# Reading the interface between a minibinder and Syd

The target was the protein Syd from Gammaproteobacteria: MSEKNQISQVWQQFVDKWLELAKQNGFPEITADENWPSPCEFQQQEKTFWQPVKQDETLGFENVEHAIGYKLNDEFKTFFTLYYADNFDAKHSDGELQYLQAWSKPDFERLQQNLIGHLMMKGRLKQTPTLFFAVTDEEDLNIVVDNLTGKVALEYVGKEPHQTLANSLSAFIQQTTPVISQ

The starting design was a 72-residue minibinder: RRRRSEIDERFLRRLGRDISAENLKEFIKRGVSMDDILSVIGFDAFEEILENMTPEEVPFIQRFMFRNFIRR

Here is the predicted structure of the unmutated complex.
């Protein structure tokens, strides 16, 4: 099975588990932001909730790769192009985390611009290009894909990755379970 | 994400007239969003500012970029 097929199946399984939790315990409520509408939003009883929605496979990272001059990890690119969603809370044996996602097509563009800036700064510091995809409860401590090795690691903003957590994004996701806090 | 105010628009017009790392940092400290900054100067000008920043300025920008990556 190709690496692209594995990440797609693994992430879909995580999202399916999240959906089971939401159906059993209630979908998360949000405050609608008219400046950032999303296909994820739905209304019930004058309240706004959200759920993940599959993208139509028209988005990619070719513009980012052109801007920085190298290819990004394939699992990272697939992870951000399967769904529109709010961020997903998850637990890992080492602690809690929040997976990042694109809320909408304009939000995907915002994420790309921030990623280009991050990668430019990593280059200015002569550091390994890393791709952040999740945050922790500690300020400025991220979970990243090392773009050279495909490994998942902890990284403080401005520093090199300092602790490997998994051999791939797919492997890392399989070590986590979704959480919905209400 | 807060709505754009008259004060934000005045600062954005100033940034458009005087594109510099010092003005960019001031606007970031005042809470001006990356969207608003880019709407005034565009991503190409923003990239050029980043290329010319001092090593001391880089971590400040990395935190800004990271926080904007996770906020709407």
């Amino acid at each position: 099975m190709s690496e692209k097929n594995q990440i797609s199946q693994v992430w879909q399984q995580f999202v399916d588990k999240w959906l089971e939790l939401a159906k059993q315990n209630g979908f998360p409520e949000i405050t609608a932001d008219e400046n950032w509408p999303s296909p994820c939003e739905f209304q019930q009883q004058e309240k706004t909730f959200w759920q993940p929605v599959k993208q139509d496979e028209t988005l990619g990272f070719e513009n980012v790769e052109h801007a920085i001059g190298y290819k990004l990890n394939d699992e990272f690119k697939t992870f951000f192009t399967l769904y529109y969603a709010d961020n997903f809370d998850a637990k890992h044996s080492d602690g809690e985390l929040q997976y990042l996602q694109a809320w909408s097509k304009p939000d995907f563009e915002r994420l790309q611009q921030n990623l280009i800036g991050h990668l430019m700064m990593k280059g200015r510091l002569k550091q390994t290009p890393t791709l952040f995809f999740a945050v922790t409860d500690e300020e400025d401590l991220n979970i990243v894909v090392d773009n050279l090795t495909g490994k998942v690691a902890l990284e403080y903003v401005g520093k090199e990755p300092h602790q490997t957590l998994a051999n791939s994004l797919s492997a890392f996701i399989q070590q986590t379970t979704p959480v919905i806090s209400q | 994400r807060r709505r754009r105010s008259e004060i934000d628009e005045r600062f954005l017009r100033r940034l458009g007239r005087d594109i510099s790392a010092e003005n960019l940092k001031e606007f970031i400290k005042r809470g001006v969003s990356m969207d608003d900054i880019l709407s005034v100067i565009g991503f190409d000008a923003f990239e050029e500012i980043l290329e010319n920043m001092t090593p001391e300025e880089v971590p400040f920008i990395q935190r800004f970029m990271f926080r904007n990556f996770i906020r709407r």

The site centered on a Syd helix running through R110, N114, G117, M120, M121 and R124. Beside it lay a hydrophobic patch formed by Syd F132, V135 and V157, with acidic D86, E139 and D140 toward the margins. The binder's third and fourth helices leaned against the Syd helix, while its fifth also reached the patch.

All structures and outcomes here were computed rather than measured, so every effect on binding is a prediction.

## 1. Q62H/F69Y

Set against the starting design, Q62H/F69Y was predicted to be a much stronger binder and became the best design so far. Both changes lay in the fifth helix. Q62 had rested only against Syd M121, whereas H62 also reached K122, V157 and H118, hydrogen-bonding to the last. Y69 kept the phenylalanine's contacts with Syd L111, N114 and F132 and its backbone hydrogen bond to R110, while trading packing against L100 for R110. Histidine's flat, polar ring plausibly suited its partly polar surroundings, but neither change was tested alone.

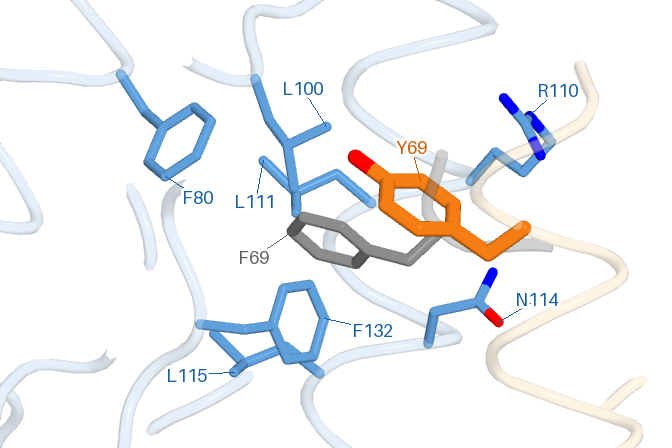
F69Y, with the old side chain gray, the new one orange and Syd residues blue, including L100, R110, L111, N114 and F132. Dashes in these pictures mark polar contacts in a single prediction; a bond that most other predictions lack is treated as absent in the text.

## 2. T54V/F66M

The computed verdict on T54V/F66M was destabilizing for binding, and it was dropped. Loop position 54 only grazed Syd R124 with either side chain. In the fifth helix, M66 kept the phenylalanine's contacts with Syd F132 and V157 and added H118, but lost V135 and N142. A flexible chain may have covered this patch less well than a broad ring, although T54V could also have contributed.

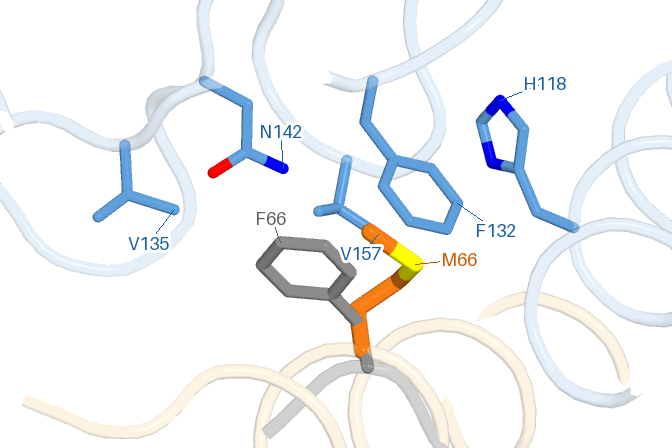
F66M among Syd H118, F132, V135, N142 and V157.

## 3. M34Q

M34Q was flagged in the modelling as probably far looser than the best design so far, and was discarded. In the third helix, M34 had no consistent partner, and Q34 merely brushed Syd N114. Elsewhere, binder L50 lost its hold on Syd M120 and M121. The local contacts did not explain so large an effect, though a polar replacement may have disturbed how the binder's helices sat together.

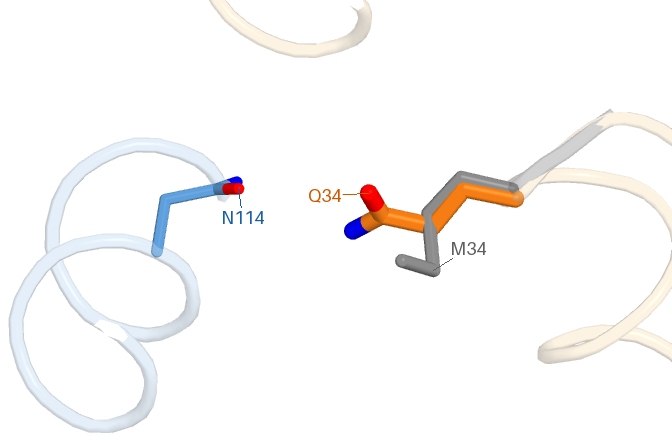
M34Q beside Syd N114.

## 4. L50W/F66R

In the modelled complex, L50W/F66R bound far less favorably and was set aside. L50, in the fourth helix, had lain against Syd G117, M120 and M121, while F66 had covered the hydrophobic patch. The variant could not be placed reliably, leaving its contacts unknown. Crowding by tryptophan and burial of arginine's charge were both plausible causes.

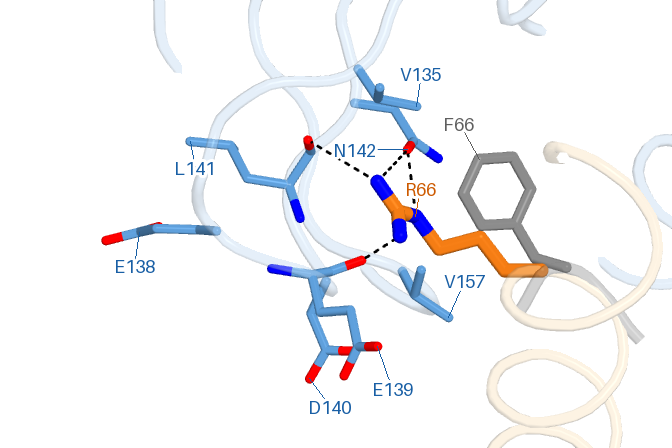
F66R with Syd residues including V135, E139, D140, N142 and V157.

## 5. I61E

I61E was predicted to bind about as well as the best design so far and was not adopted. In the fifth helix, I61 had leaned on Syd M121, which glutamate scarcely reached. Binder M34 gained a backbone hydrogen bond to Syd N114, and binder F43 shifted from Syd Q113 to M120. The isoleucine contact seemed either dispensable or offset by these adjustments.

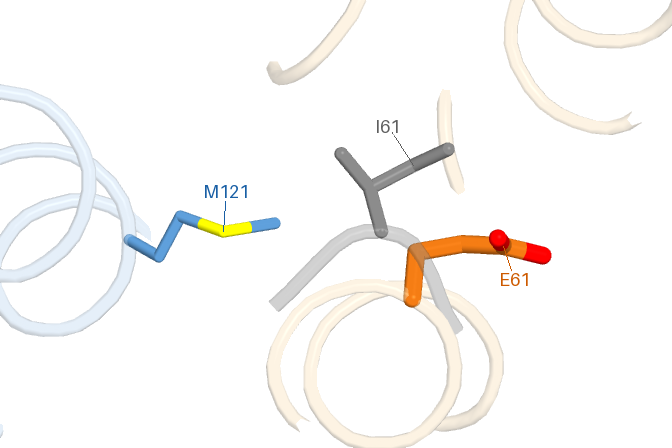
I61E beside Syd M121.

## 6. R72L

R72L was computed to be strongly destabilizing for binding and was rejected. The binder's terminal arginine had formed salt bridges with Syd D86 and D107, plus hydrogen bonds to N87 and the backbone of Q101. Leucine retained only a glancing contact with N87. Its side chain has neither charge nor hydrogen-bond donors, so loss of that network was the likely cause.

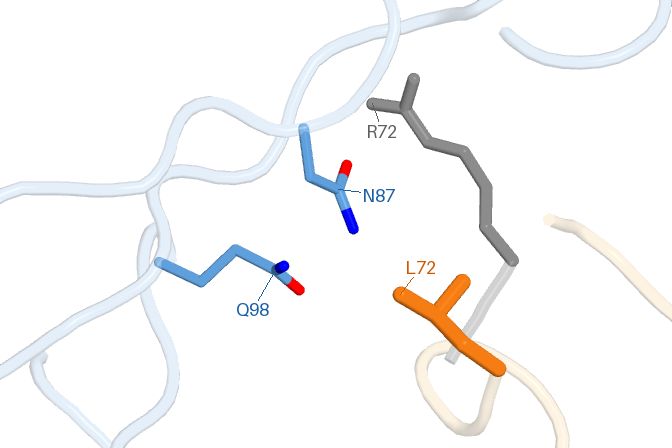
R72L near Syd N87 and Q98, with the old binder laid onto the new pose.

## 7. E47S/F66M

The prediction marked E47S/F66M as probably looser, leaving the best design so far unchanged. Position 47, in the fourth helix, touched Syd M120 as either glutamate or serine. M66 again exchanged Syd V135 and N142 for H118, and binder H62 lost Syd K122. This second setback cast more suspicion on F66M without isolating it.

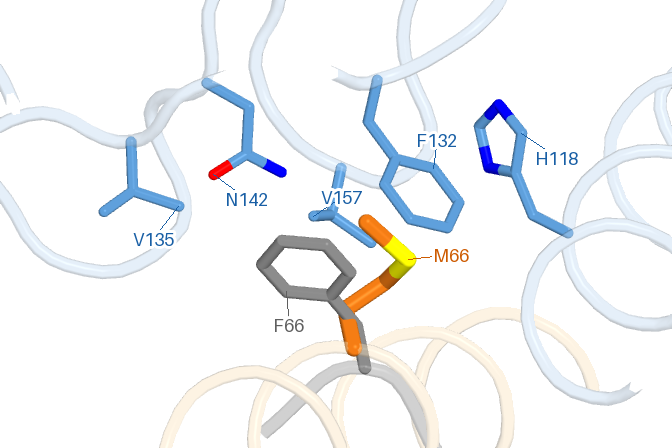
F66M surrounded by Syd H118, F132, V135, N142 and V157.

## 8. L50W/N68Y

In simulation, L50W/N68Y bound much less favorably and was not kept. L50 had fitted against Syd G117, M120 and M121, whereas N68, in the fifth helix, had only skimmed Syd R110. No trustworthy arrangement of the complex emerged. Because variant 4 shared both this result and L50W, tryptophan's bulk was the natural suspect, though N68Y could not be cleared.

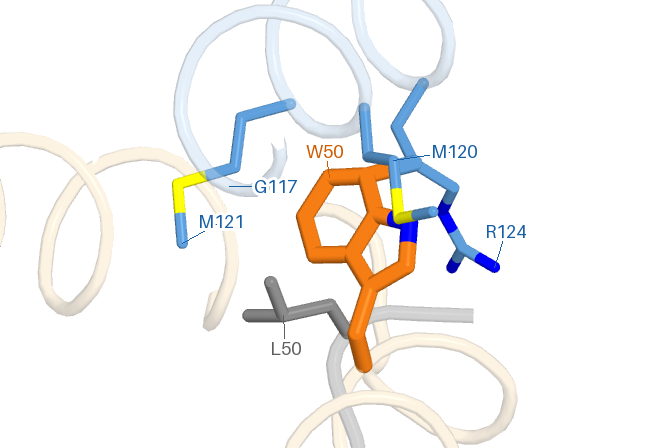
L50W with Syd G117, M120, M121 and R124.

## 9. M53L

M53L was predicted to be a stronger binder and joined Q62H/F69Y in the best design so far. At this loop position, both residues contacted Syd M121 and made a backbone hydrogen bond to Syd R124. At the binder's N-terminus, R1 and R2 gained contacts with Syd W103 and W36, respectively. The unchanged local contacts offered no explanation, but the less flexible leucine may have steadied the loop.

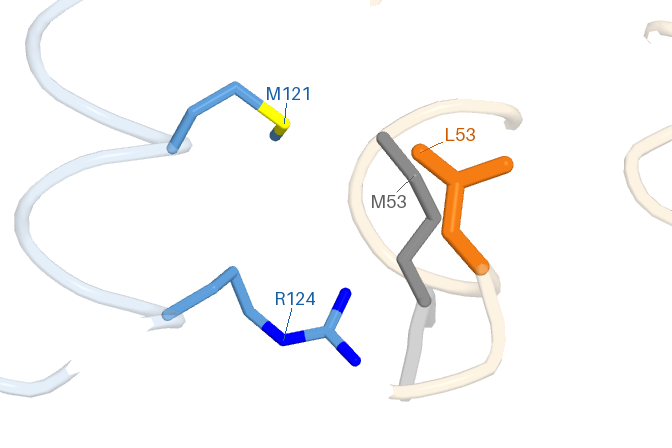
M53L next to Syd M121 and R124.

## 10. L38F/P59R

The computed effect of L38F/P59R was roughly neutral, so neither change was carried forward. In the third helix, L38 had hardly reached Syd Q113, while F38 spread across Q113, I116, G117 and M120. In the fifth, R59 met Syd L125 and G158, where proline had no regular partner. However, binder D35 lost its salt bridge to Syd R110, and binder F43 lost Syd Q113, among other shifts. Gains and losses may have cancelled.

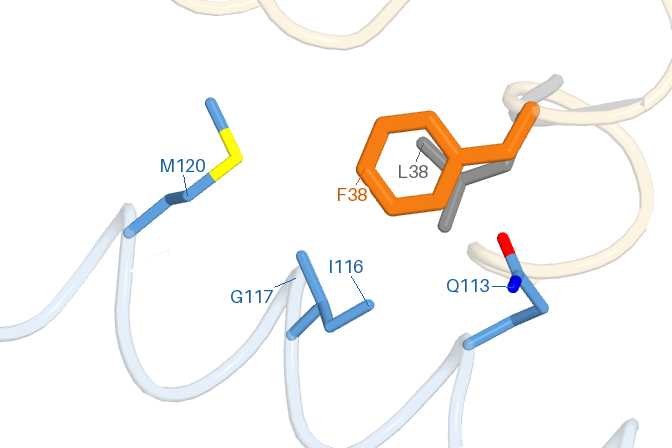
L38F with Syd Q113, I116, G117 and M120, the old binder overlaid on the new pose.

## 11. M34Q

M34Q, now made alongside L53, was predicted to be looser than the best design so far and was dropped. M34 had nestled against Syd N114, and glutamine hydrogen-bonded to it instead. Binder R1, R2 and H62 lost their contacts with Syd W103, W36 and K122, respectively. A polar group must shed water to form such a bond, so the exchange may not have repaid the loss of methionine's nonpolar packing.

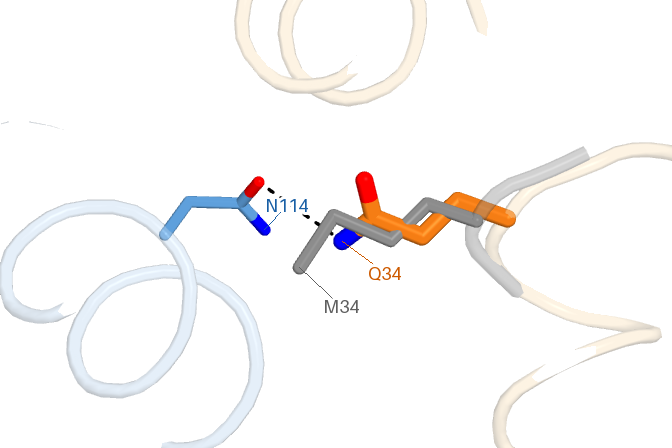
M34Q with Syd N114.

## 12. L50V

In the modelled complex, L50V bound less favorably, so leucine stayed. Valine preserved the contacts with Syd M120 and M121 and the backbone hydrogen bond to R124, and also pressed against R124. Other contacts rearranged, and binder D35 lost its salt bridge to Syd R110. Shorter and less suited to helices than leucine, valine may have altered how the fourth helix was seated.

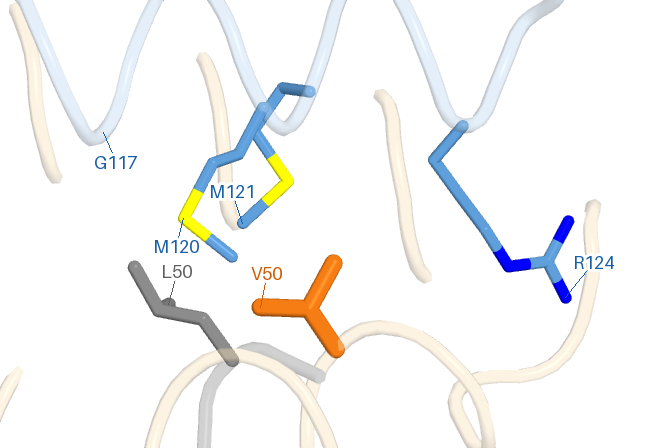
L50V among Syd G117, M120, M121 and R124.

## 13. D35E/P55D

Against the best design so far, D35E/P55D was predicted to be a far weaker binder and was discarded. In the third helix, D35's salt bridge to Syd R110 became simple packing with E35. In the fifth, D55 formed a salt bridge with Syd R124, which proline had only grazed. Syd R110 also lost its hydrogen bond to the backbone of binder N68 and lay close to the like-charged binder R72. Disruption around R110 perhaps outweighed the new bridge, but removing proline could have mattered too.

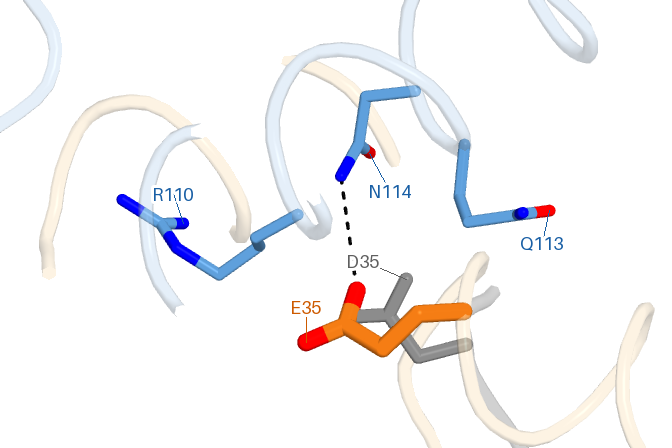
D35E near Syd R110, Q113 and N114, with the old binder superimposed on the new pose.

## 14. M34Q/L38F

M34Q/L38F was computed to be strongly destabilizing for binding and was not retained. Q34 again replaced packing against Syd N114 with a hydrogen bond. F38 made firmer contact with Syd Q113 than leucine had, but lacked its wider reach in variant 10. Binder R1, R2 and M65 lost Syd W103, W36 and M121, respectively. The penalty exceeded that of M34Q alone on the same background, suggesting that the effect of F38 depended on its neighbors.

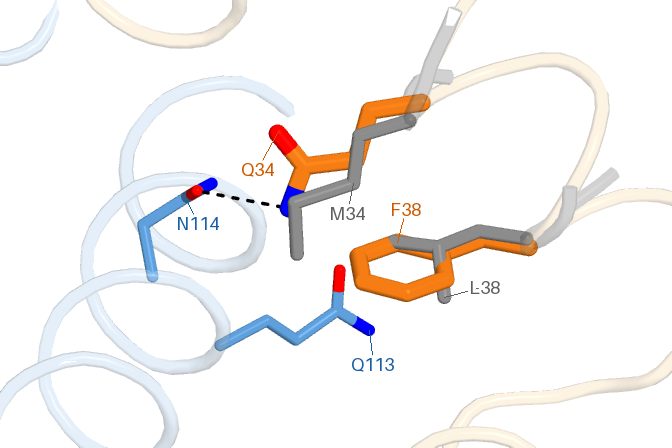
M34Q/L38F beside Syd Q113 and N114.

## 15. E51D/H62I

The modelling flagged E51D/H62I as probably much looser, and it was set aside. In the fourth helix, E51 had touched Syd M120 and made a backbone hydrogen bond to Syd R124. H62 had hydrogen-bonded to Syd H118 amid M121, K122 and V157. The variant's placement was too uncertain to interpret. Isoleucine's side chain cannot make histidine's hydrogen bond, a plausible cost that could not be separated from shortening E51.

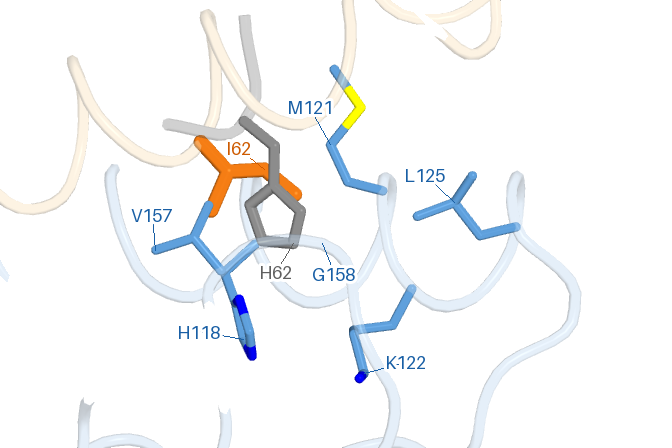
H62I with Syd H118, M121, K122, L125, V157 and G158.

## 16. Y69W

In simulation, Y69W bound far less favorably than the best design so far, and tyrosine stayed. Tryptophan kept the contacts with Syd R110, L111, N114 and F132, including the backbone hydrogen bond to R110, and added L100. These contacts did not explain the drop, though the larger ring may have strained a space that accommodated phenylalanine or tyrosine.

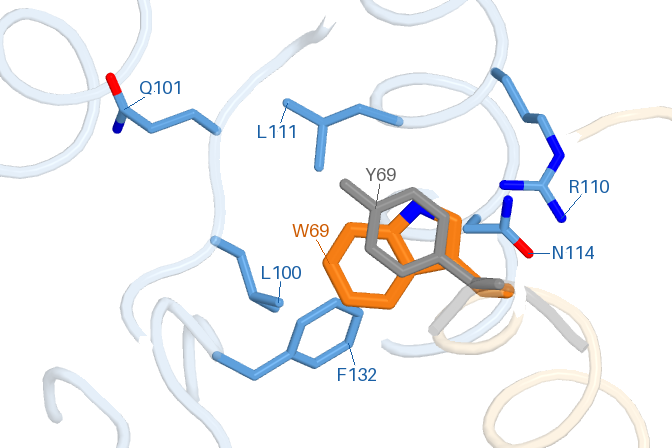
Y69W among Syd L100, Q101, R110, L111, N114 and F132.

## The final design

The best design overall carried M53L/Q62H/F69Y and was predicted to bind far better than the start, with a confidently modelled interface.

Its sequence was: RRRRSEIDERFLRRLGRDISAENLKEFIKRGVSMDDILSVIGFDAFEEILENLTPEEVPFIHRFMFRNYIRR

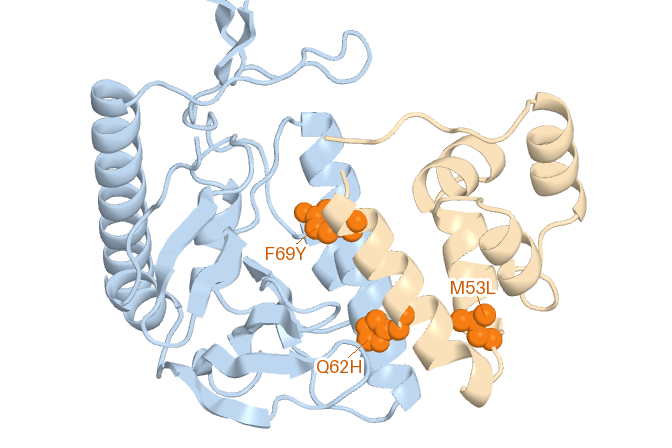
The final complex, with Syd pale blue, the binder pale orange and the M53L/Q62H/F69Y side chains as orange spheres.

## What Syd wants from a binder

The predictions favored an interface carried largely by rings on the binder's fifth helix: a polar H62 at Syd H118, F66 on the hydrophobic patch, and Y69 against Syd L111, N114 and F132. The benefit of H62 and Y69 was shown only as a pair. Along the Syd helix, they favored medium-sized nonpolar side chains, with binder M34 near Syd N114 and binder L50 and L53 around Syd M121. At the margins, they favored complementary charges, most clearly binder R72 with Syd D86 and D107. The final model also paired binder D35 with Syd R110, and binder R67 with Syd E139 and D140.

The single changes to avoid, by prediction, were M34Q, L50V, Y69W and R72L. L50W, F66M, F66R, H62I and D35E were suspect, but appeared only alongside other changes. Extra contacts did not reliably improve predicted binding, which seemed to depend more on side chains that fitted without displacing existing interactions.